Student: The target is an antibiotic biosynthesis monooxygenase from Actinomycetota, and the binder is a nanobody. How does the starting design sit?

Target sequence: MSKIAVLAKLTTVDGKRDDAVSAFAPMFDHVRANEAGTLVYALHKDQNDANVLWFYELYDGQDSLTAHSGSDTMKSLQLKGLLAGRPELTMLDPAAAKGLDF

Starting nanobody: QVQLQESGGGLVQAGGSLRLSCAAAGRNSVILYAGWFRQAPGKEREFVGTMFGNDGSTYYADSVKGRFIISRDNAKNTVYLQMNSLKPEDTAVYYCAALFLSLDSLPFGLYWGQGTQVTVSS

Computed backbone of the complex, before any changes:
């Protein structure tokens, strides 16, 4: 059983970072209530770039990543006008942690 | 609208090779990753492999590691699945899927192609 980690860098339109955080709130509600296989789903504001957000995500396997990505909730997110380009996604193999089970 | 179109399926003998293509057509959308899935008769759809768009990183199911290779042609906006050393167990409908961030019309999420049949005869 191979856990999958994803690190995502999102760049927002200038002045829209807090709106973007708010726009993801329904996804956090859905993950908390429905996605047992999404082990970590954490959004962070970059301290140095006011237009940058970071997601760290941990899934118990590919089926859970697929279910997360394909959810109706994700398709309902109101993101138009908030992002200033392509999110940068990096897939990672978990190696060691404190505070996470891997 | 976004359309994912698979092609390249067919009948092949065990030990043979096929190359599947997945083309994304005419969209103002950002593809964050693309992947391949398959569904054999009477079974659930299963993951085969993915490729992330920004760095080309790939991840494969254990059952296909070393035999299947995902690649891309950025000029054609196309992702490929090279399937080598095929086994009868690889017989399935193969689906392309892509995670899109739409700038205009499509909701953010994972979108699927129609599927292409691969049959591996023993």
């Amino acid at each position: 059983m191979s856990k999958i980690a994803v690190l995502a860098k999102l760049t927002t339109v200038d002045g829209k970072r807090d709106d973007a955080v708010s726009a993801f709130a329904p996804m956090f509600d859905h993950v908390r209530a429905n996605e047992a296989g999404t082990l970590v789903y954490a959004l962070h504001k970059d301290q140095n770039d006011a237009n940058v957000l970071w997601f760290y995500e941990l899934y118990d396997g590919q089926d859970s990543l697929t279910a997360h990505s394909g959810s109706d909730t994700m398709k309902s997110l109101q993101l138009k006008g908030l992002l200033a380009g392509r999110p940068e996604l990096t897939m990672l193999d978990p190696a060691a942690a404190k505070g996470l089970d891997f | 609208q976004v359309q994912l179109q698979e092609s390249g399926g067919g009948l092949v003998q065990a030990g043979g090779s096929l190359r599947l293509s997945c083309a994304a057509a005419g969209r103002n959308s950002v593809i964050l990753y693309a992947g391949w899935f398959r569904q054999a008769p009477g079974k659930e759809r299963e993951f085969v492999g993915t490729m992330f768009g920004n760095d080309g990183s790939t991840y494969y199911a254990d059952s296909v590691k070393g035999r299947f290779i995902i690649s891309r042609d950025n000029a054609k906006n196309t992702v490929y699945l090279q399937m080598n050393s095929l086994k009868p167990e690889d017989t399935a409908v193969y689906y392309c899927a892509a995670l899109f961030l739409s700038l205009d019309s499509l909701p953010f999420g994972l979108y699927w192609g129609q599927g292409t049949q691969v049959t591996v005869s023993s």

Tutor: Structures and binding changes here are computed, not measured. Numbering runs sequentially along each chain, without an antibody scheme. The binder's CDR1 lies against target R86, P87 and L89 and hydrogen-bonds to S69. CDR2 covers the strand residues V6, L89 and M91, while CDR3 reaches S69, G70, M74, K75 and the loop beyond. Framework residues F37 and F47 rest on the target helix at T66 and Q62.

Student: What does the first trial, L101->W + L106->Q in the binder's CDR3, do?

Tutor: It comes out ahead in the prediction and becomes the working design. L101 touches target L83 and P87, whereas the broader tryptophan lies along G85, R86 and P87. L106 has no steady partner, but glutamine hydrogen-bonds to the backbone of target L77. Either mutation could account for the gain.

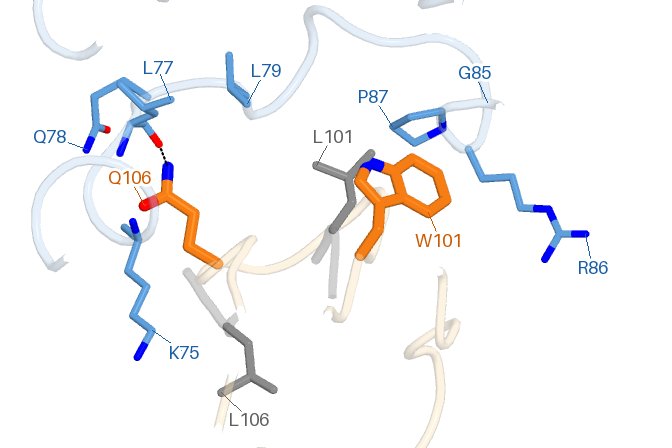
L101->W + L106->Q near target L77, G85, R86 and P87, with old side chains gray, new ones orange and target residues blue. Dashes in these pictures mark polar contacts in a single prediction; only those that persist from model to model count as bonds in the text.

Student: And L32->V + F108->L, in CDR1 and CDR3?

Tutor: That pair falls far behind in the prediction, so we keep the working design. The shorter valine retains target R86 and L89 but loses P87. Leucine at 108 gives up the ring's contact with target M74 and only grazes K75. Both side chains may be too small to fill their places.

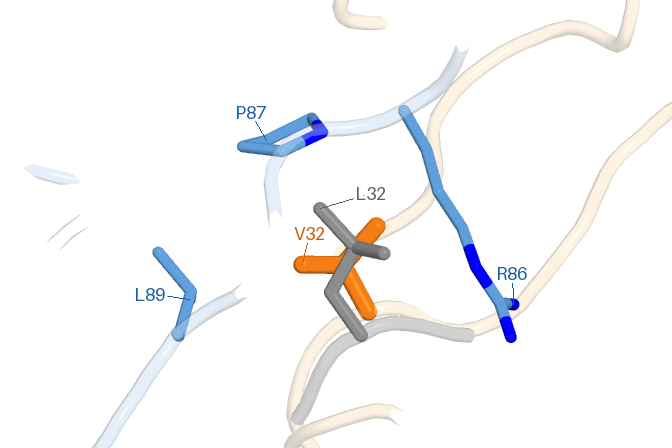
L32->V beside target R86, P87 and L89.

Student: What about F108->Y + L110->E?

Tutor: The prediction puts it far behind, and it is dropped. Before, F108 meets target M74 and L110 meets T66 and S69. Afterwards the model cannot place the binder reliably, so there are no new contacts to read. Burying a hydroxyl or a charge could be costly, but that is conjecture.

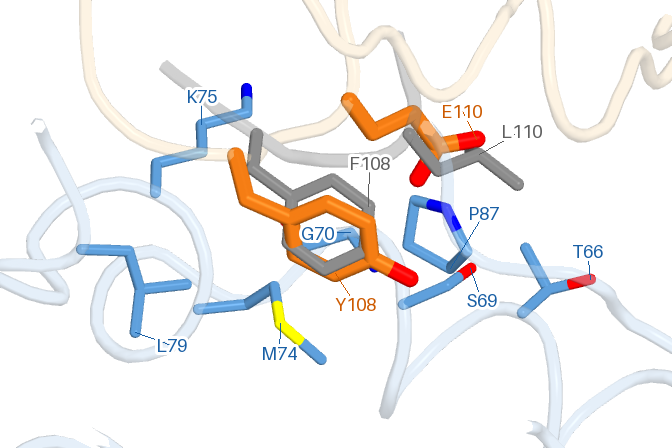
F108->Y + L110->E with target T66, S69, G70, M74 and K75.

Student: How does Y59->I + L99->N fare, in CDR2 and CDR3?

Tutor: It lands far behind in the prediction and is discarded. Y59 only brushes target S2 and Q62, while isoleucine settles against M91. Position 99 stays faintly in touch with target S69 but loses its slight contact with L89. Binder R72 also ends up near target R86, so repulsion between positive charges may contribute.

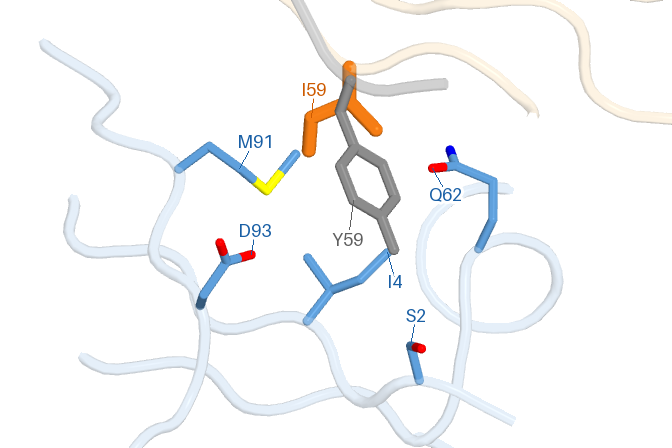
Y59->I among target S2, Q62 and M91.

Student: Suppose we take Y59->D + L110->G.

Tutor: This comes out behind in the prediction, leaving the working design unchanged. Aspartate scarcely reaches target Q62 and M91. Glycine keeps the backbone hydrogen bond to target K75, but loses leucine's contacts with T66 and S69, including the backbone bond to S69. Uncovering that helix is a plausible cost, though the aspartate may share it.

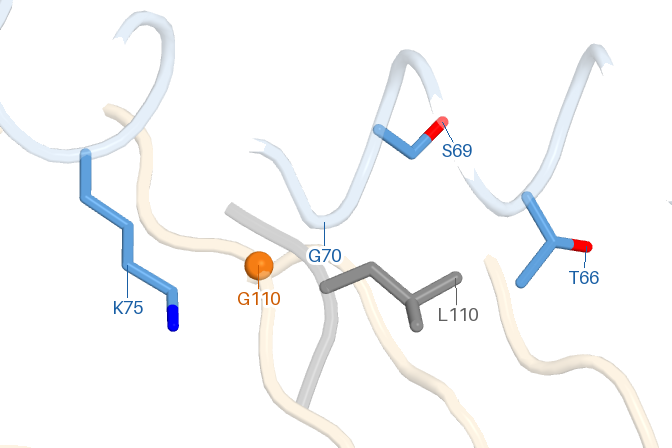
L110->G beside target T66, S69, G70 and K75.

Student: What happens with L99->K + F108->W?

Tutor: It trails far behind in the prediction and is set aside. Tryptophan extends phenylalanine's contact with target M74 to L79, L83 and P87, so the contacts alone don't explain the loss. Lysine, like the leucine before it, only skims the target, now at S69 and M74. I suspect an unpaired charge or a crowded ring.

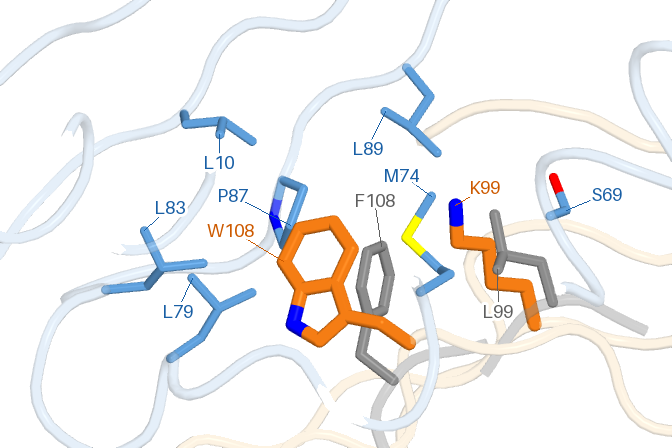
L99->K + F108->W with target S69, M74, L79, L83 and P87.

Student: And P107->K by itself?

Tutor: That comes out ahead in the prediction and joins the working design. Proline rests against target K75, whereas lysine hydrogen-bonds to the backbone of L77. Unlike proline, lysine can donate hydrogen bonds and lets its backbone flex, which may suit this target loop. Elsewhere, binder N54 gains a hydrogen bond to target T90.

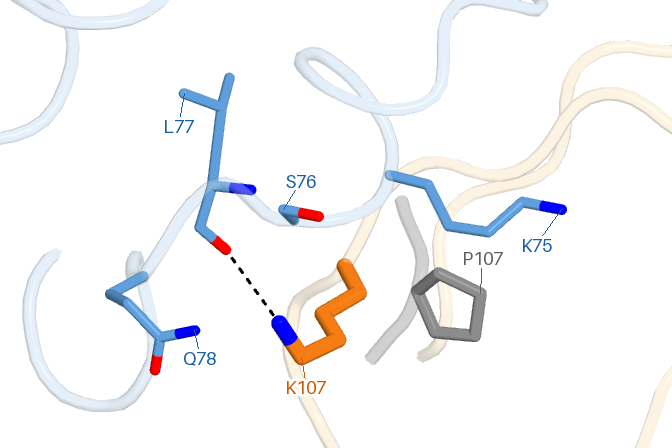
P107->K near target K75, S76, L77 and Q78.

Student: What if Q106->L restores the original residue there?

Tutor: The design slips behind in the prediction, so glutamine stays. In the working design, Q106 lies against target K80 and hydrogen-bonds to the backbone of G81 and L83. Leucine keeps the K80 contact, but its side chain cannot make those bonds. Since this mutation stands alone, it is good evidence that the amide is useful.

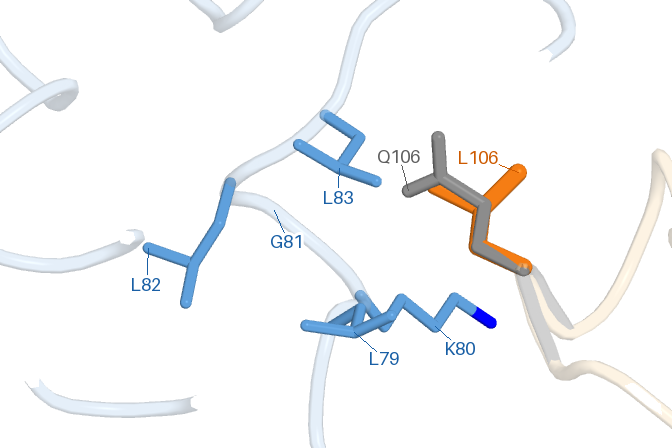
Q106->L beside target K80, G81 and L83.

Student: Where does N54->H + F108->M end up?

Tutor: About level in the prediction, and it isn't adopted. Histidine keeps target E88 but loses L89 and the hydrogen bond to T90. Methionine holds on to target M74 and trades L79 and P87 for F24. A flexible nonpolar chain can apparently stand in for the ring, although the two mutations might offset each other.

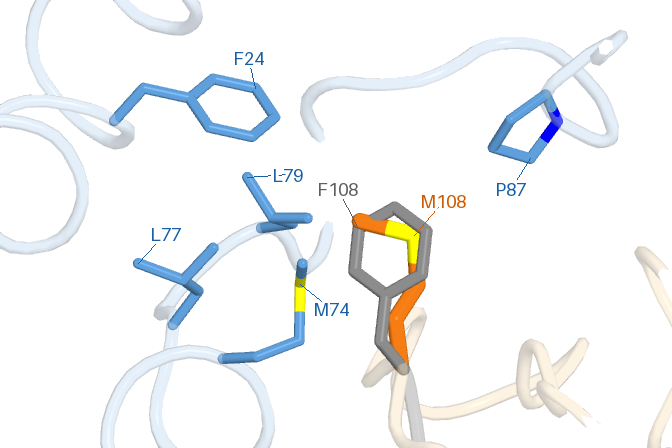
F108->M among target F24, M74, L79 and P87.

Student: How about I31->M + L110->F?

Tutor: The pair moves ahead in the prediction, and both are carried forward. Neither residue at 31, in CDR1, has a steady target contact. L110 now covers target S69 and G70, and phenylalanine extends that to T66. Small helix residues leave room for a flat ring, so 110 is the likelier source of the gain, though it isn't isolated.

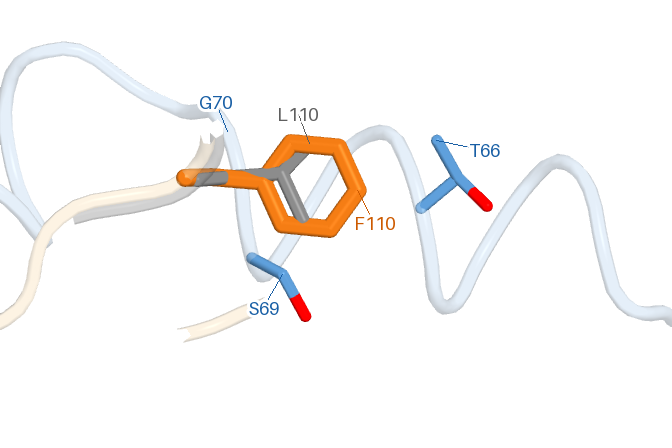
L110->F against target T66, S69 and G70.

Student: Then what of L32->M + F110->S?

Tutor: It drops far behind in the prediction, and neither is kept. Methionine touches target P87 and L89 just as leucine does. Serine retains only G70, letting go of T66 and S69, and binder Y33 loses its hold on target S69 too. That points toward lost helix coverage as the cause.

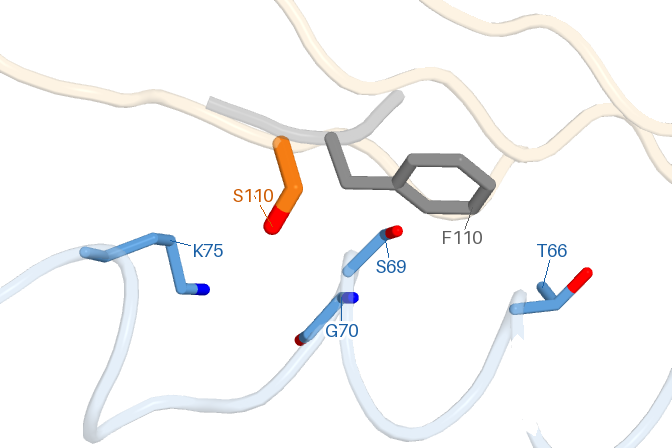
F110->S with target T66, S69, G70 and K75.

Student: What comes of Y33->W + Y59->K, in CDR1 and CDR2?

Tutor: This comes out ahead in the prediction and becomes the working design. Tryptophan preserves tyrosine's contacts with target L65 and S69, hydrogen bond included, and adds T66. Lysine gives up a bond to the backbone of target M91, but lies along I4 and M91, hydrogen-bonds to S2 and forms a salt bridge with D93. A long chain with a positive tip seems well matched there, though the mutations share the credit.

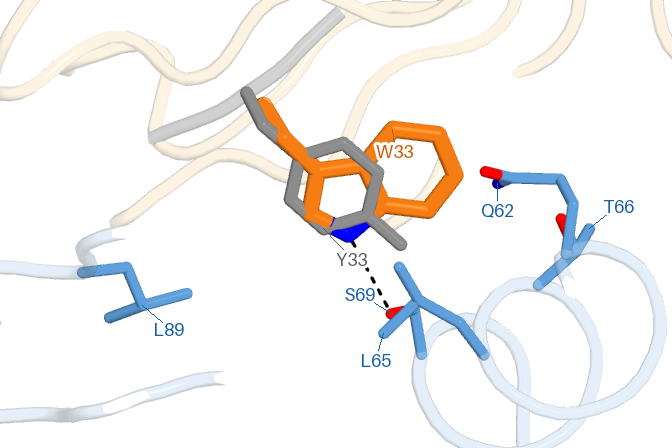
Y33->W beside target L65, T66 and S69.

Student: And threonine twice, L99->T + F110->T?

Tutor: The prediction leaves it far behind, so the working design stands. L99 already touches target S69, and both threonines hydrogen-bond to it. However, position 110 no longer covers target T66, and binder W33 loses L65 and S69. The new polar bonds apparently cannot make up for what the larger side chains provide.

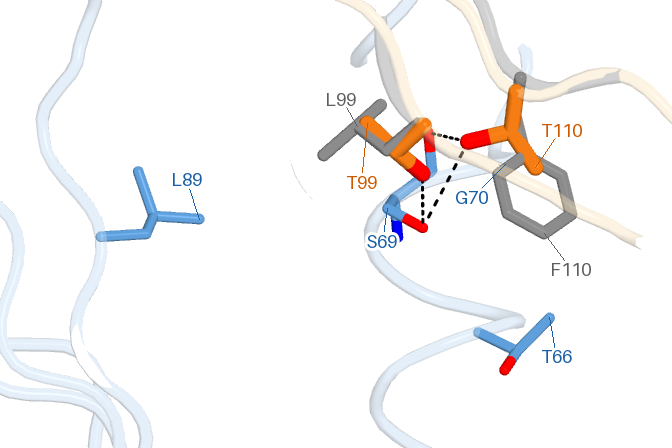
L99->T + F110->T around target T66, S69 and G70.

Student: What does N54->Y + D104->P change?

Tutor: It stays roughly even in the prediction and is not carried forward. Tyrosine keeps asparagine's contact with target E88 and moves the hydrogen bond from T90 to E88, perhaps an equal exchange. At 104, in CDR3, aspartate and proline alike only graze target K80.

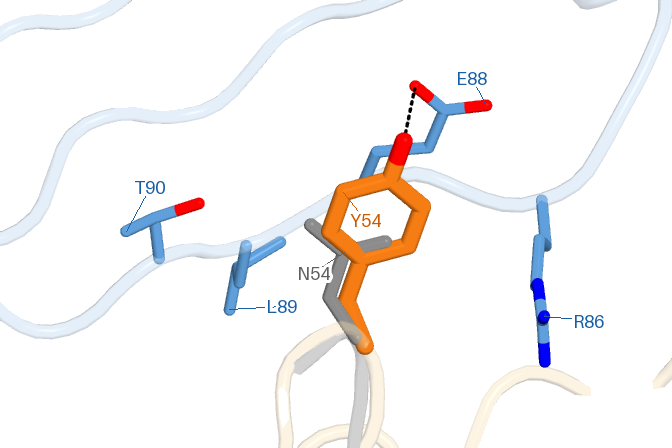
N54->Y near target E88, L89 and T90.

Student: And D104->P alone?

Tutor: It is also about level in the prediction, so aspartate remains. The faint contact with target K80 becomes a hydrogen bond through proline's backbone, with no clear benefit. This suggests that the side chain at 104 matters little, and that N54->Y is close to neutral too.

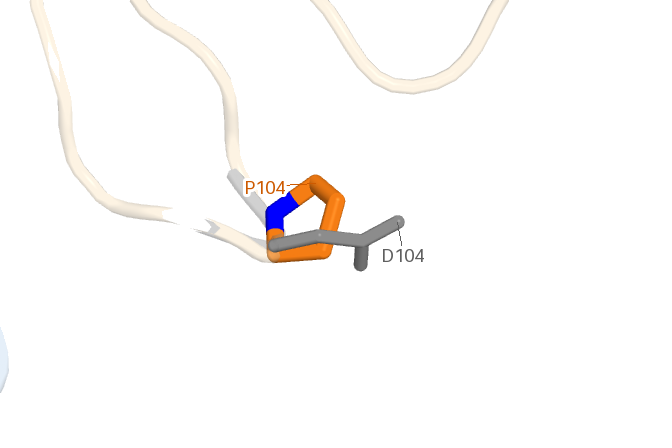
D104->P, with no target residue close enough to be drawn.

Student: What about K107->P + F110->L, returning both to their starting residues?

Tutor: That comes out far behind in the prediction and is rejected. Proline touches target K75 but loses lysine's hydrogen bonds to the backbone of K75 and L77. Leucine keeps target T66 and S69 and makes backbone bonds to S69 and K75, yet loses G70, while binder W33 comes away from L65 and S69. Both reversals may contribute.

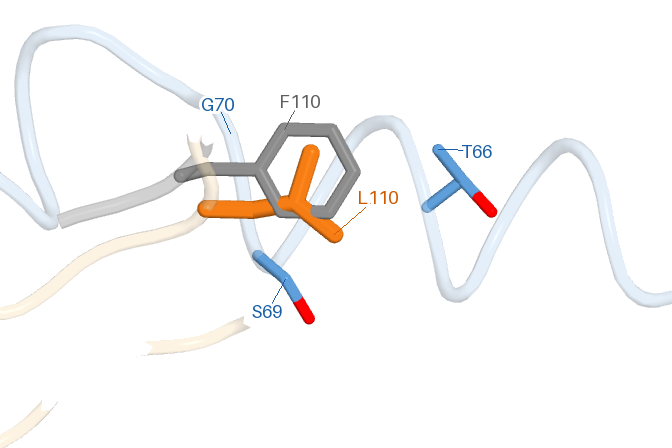
F110->L beside target T66, S69 and G70.

Student: Which design is best overall?

Tutor: The working design, carrying I31->M + Y33->W + Y59->K + L101->W + L106->Q + P107->K + L110->F. It comes out far ahead of the start in the prediction, with a confidently modelled interface.

Final nanobody: QVQLQESGGGLVQAGGSLRLSCAAAGRNSVMLWAGWFRQAPGKEREFVGTMFGNDGSTKYADSVKGRFIISRDNAKNTVYLQMNSLKPEDTAVYYCAALFWSLDSQKFGFYWGQGTQVTVSS

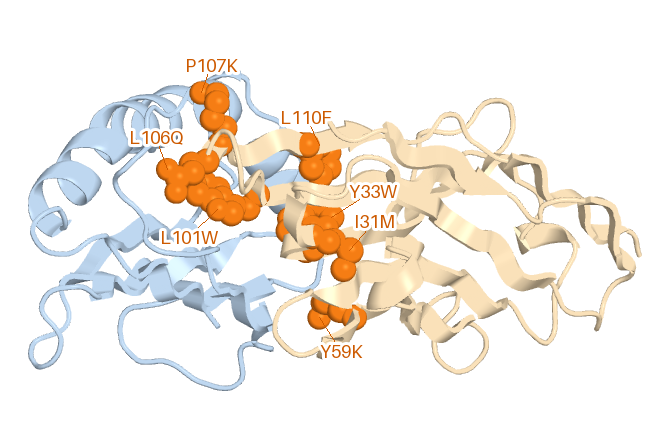
The whole final complex, with the target pale blue, the binder pale orange and side chains that differ from the start as orange spheres.

Student: So what does this target want from a binder?

Tutor: The predictions favor broad aromatic side chains, binder W33 and F110, over the target helix from L65 to G70. They favor nonpolar cover for the target's strands and neighboring loop: L32 on P87 and L89, F52 on V6, L89 and M91, and W101 on L79, L83 and P87. Binder 108 suits phenylalanine against target M74, with methionine apparently tolerated.

Polar groups do well where they have partners: binder Q106 and K107 reach the target backbone between K75 and L83, and K59 pairs with D93. Binder 54 and 104 look permissive.

Avoid leucine at 106 and proline at 107. Be wary of small or charged residues at 110, polar replacements for L99, and leucine, tyrosine or tryptophan at 108, although those appear only in paired mutations. Above all, the predictions favor keeping the helix covered, and extra hydrogen bonds do not appear to compensate for exposing it.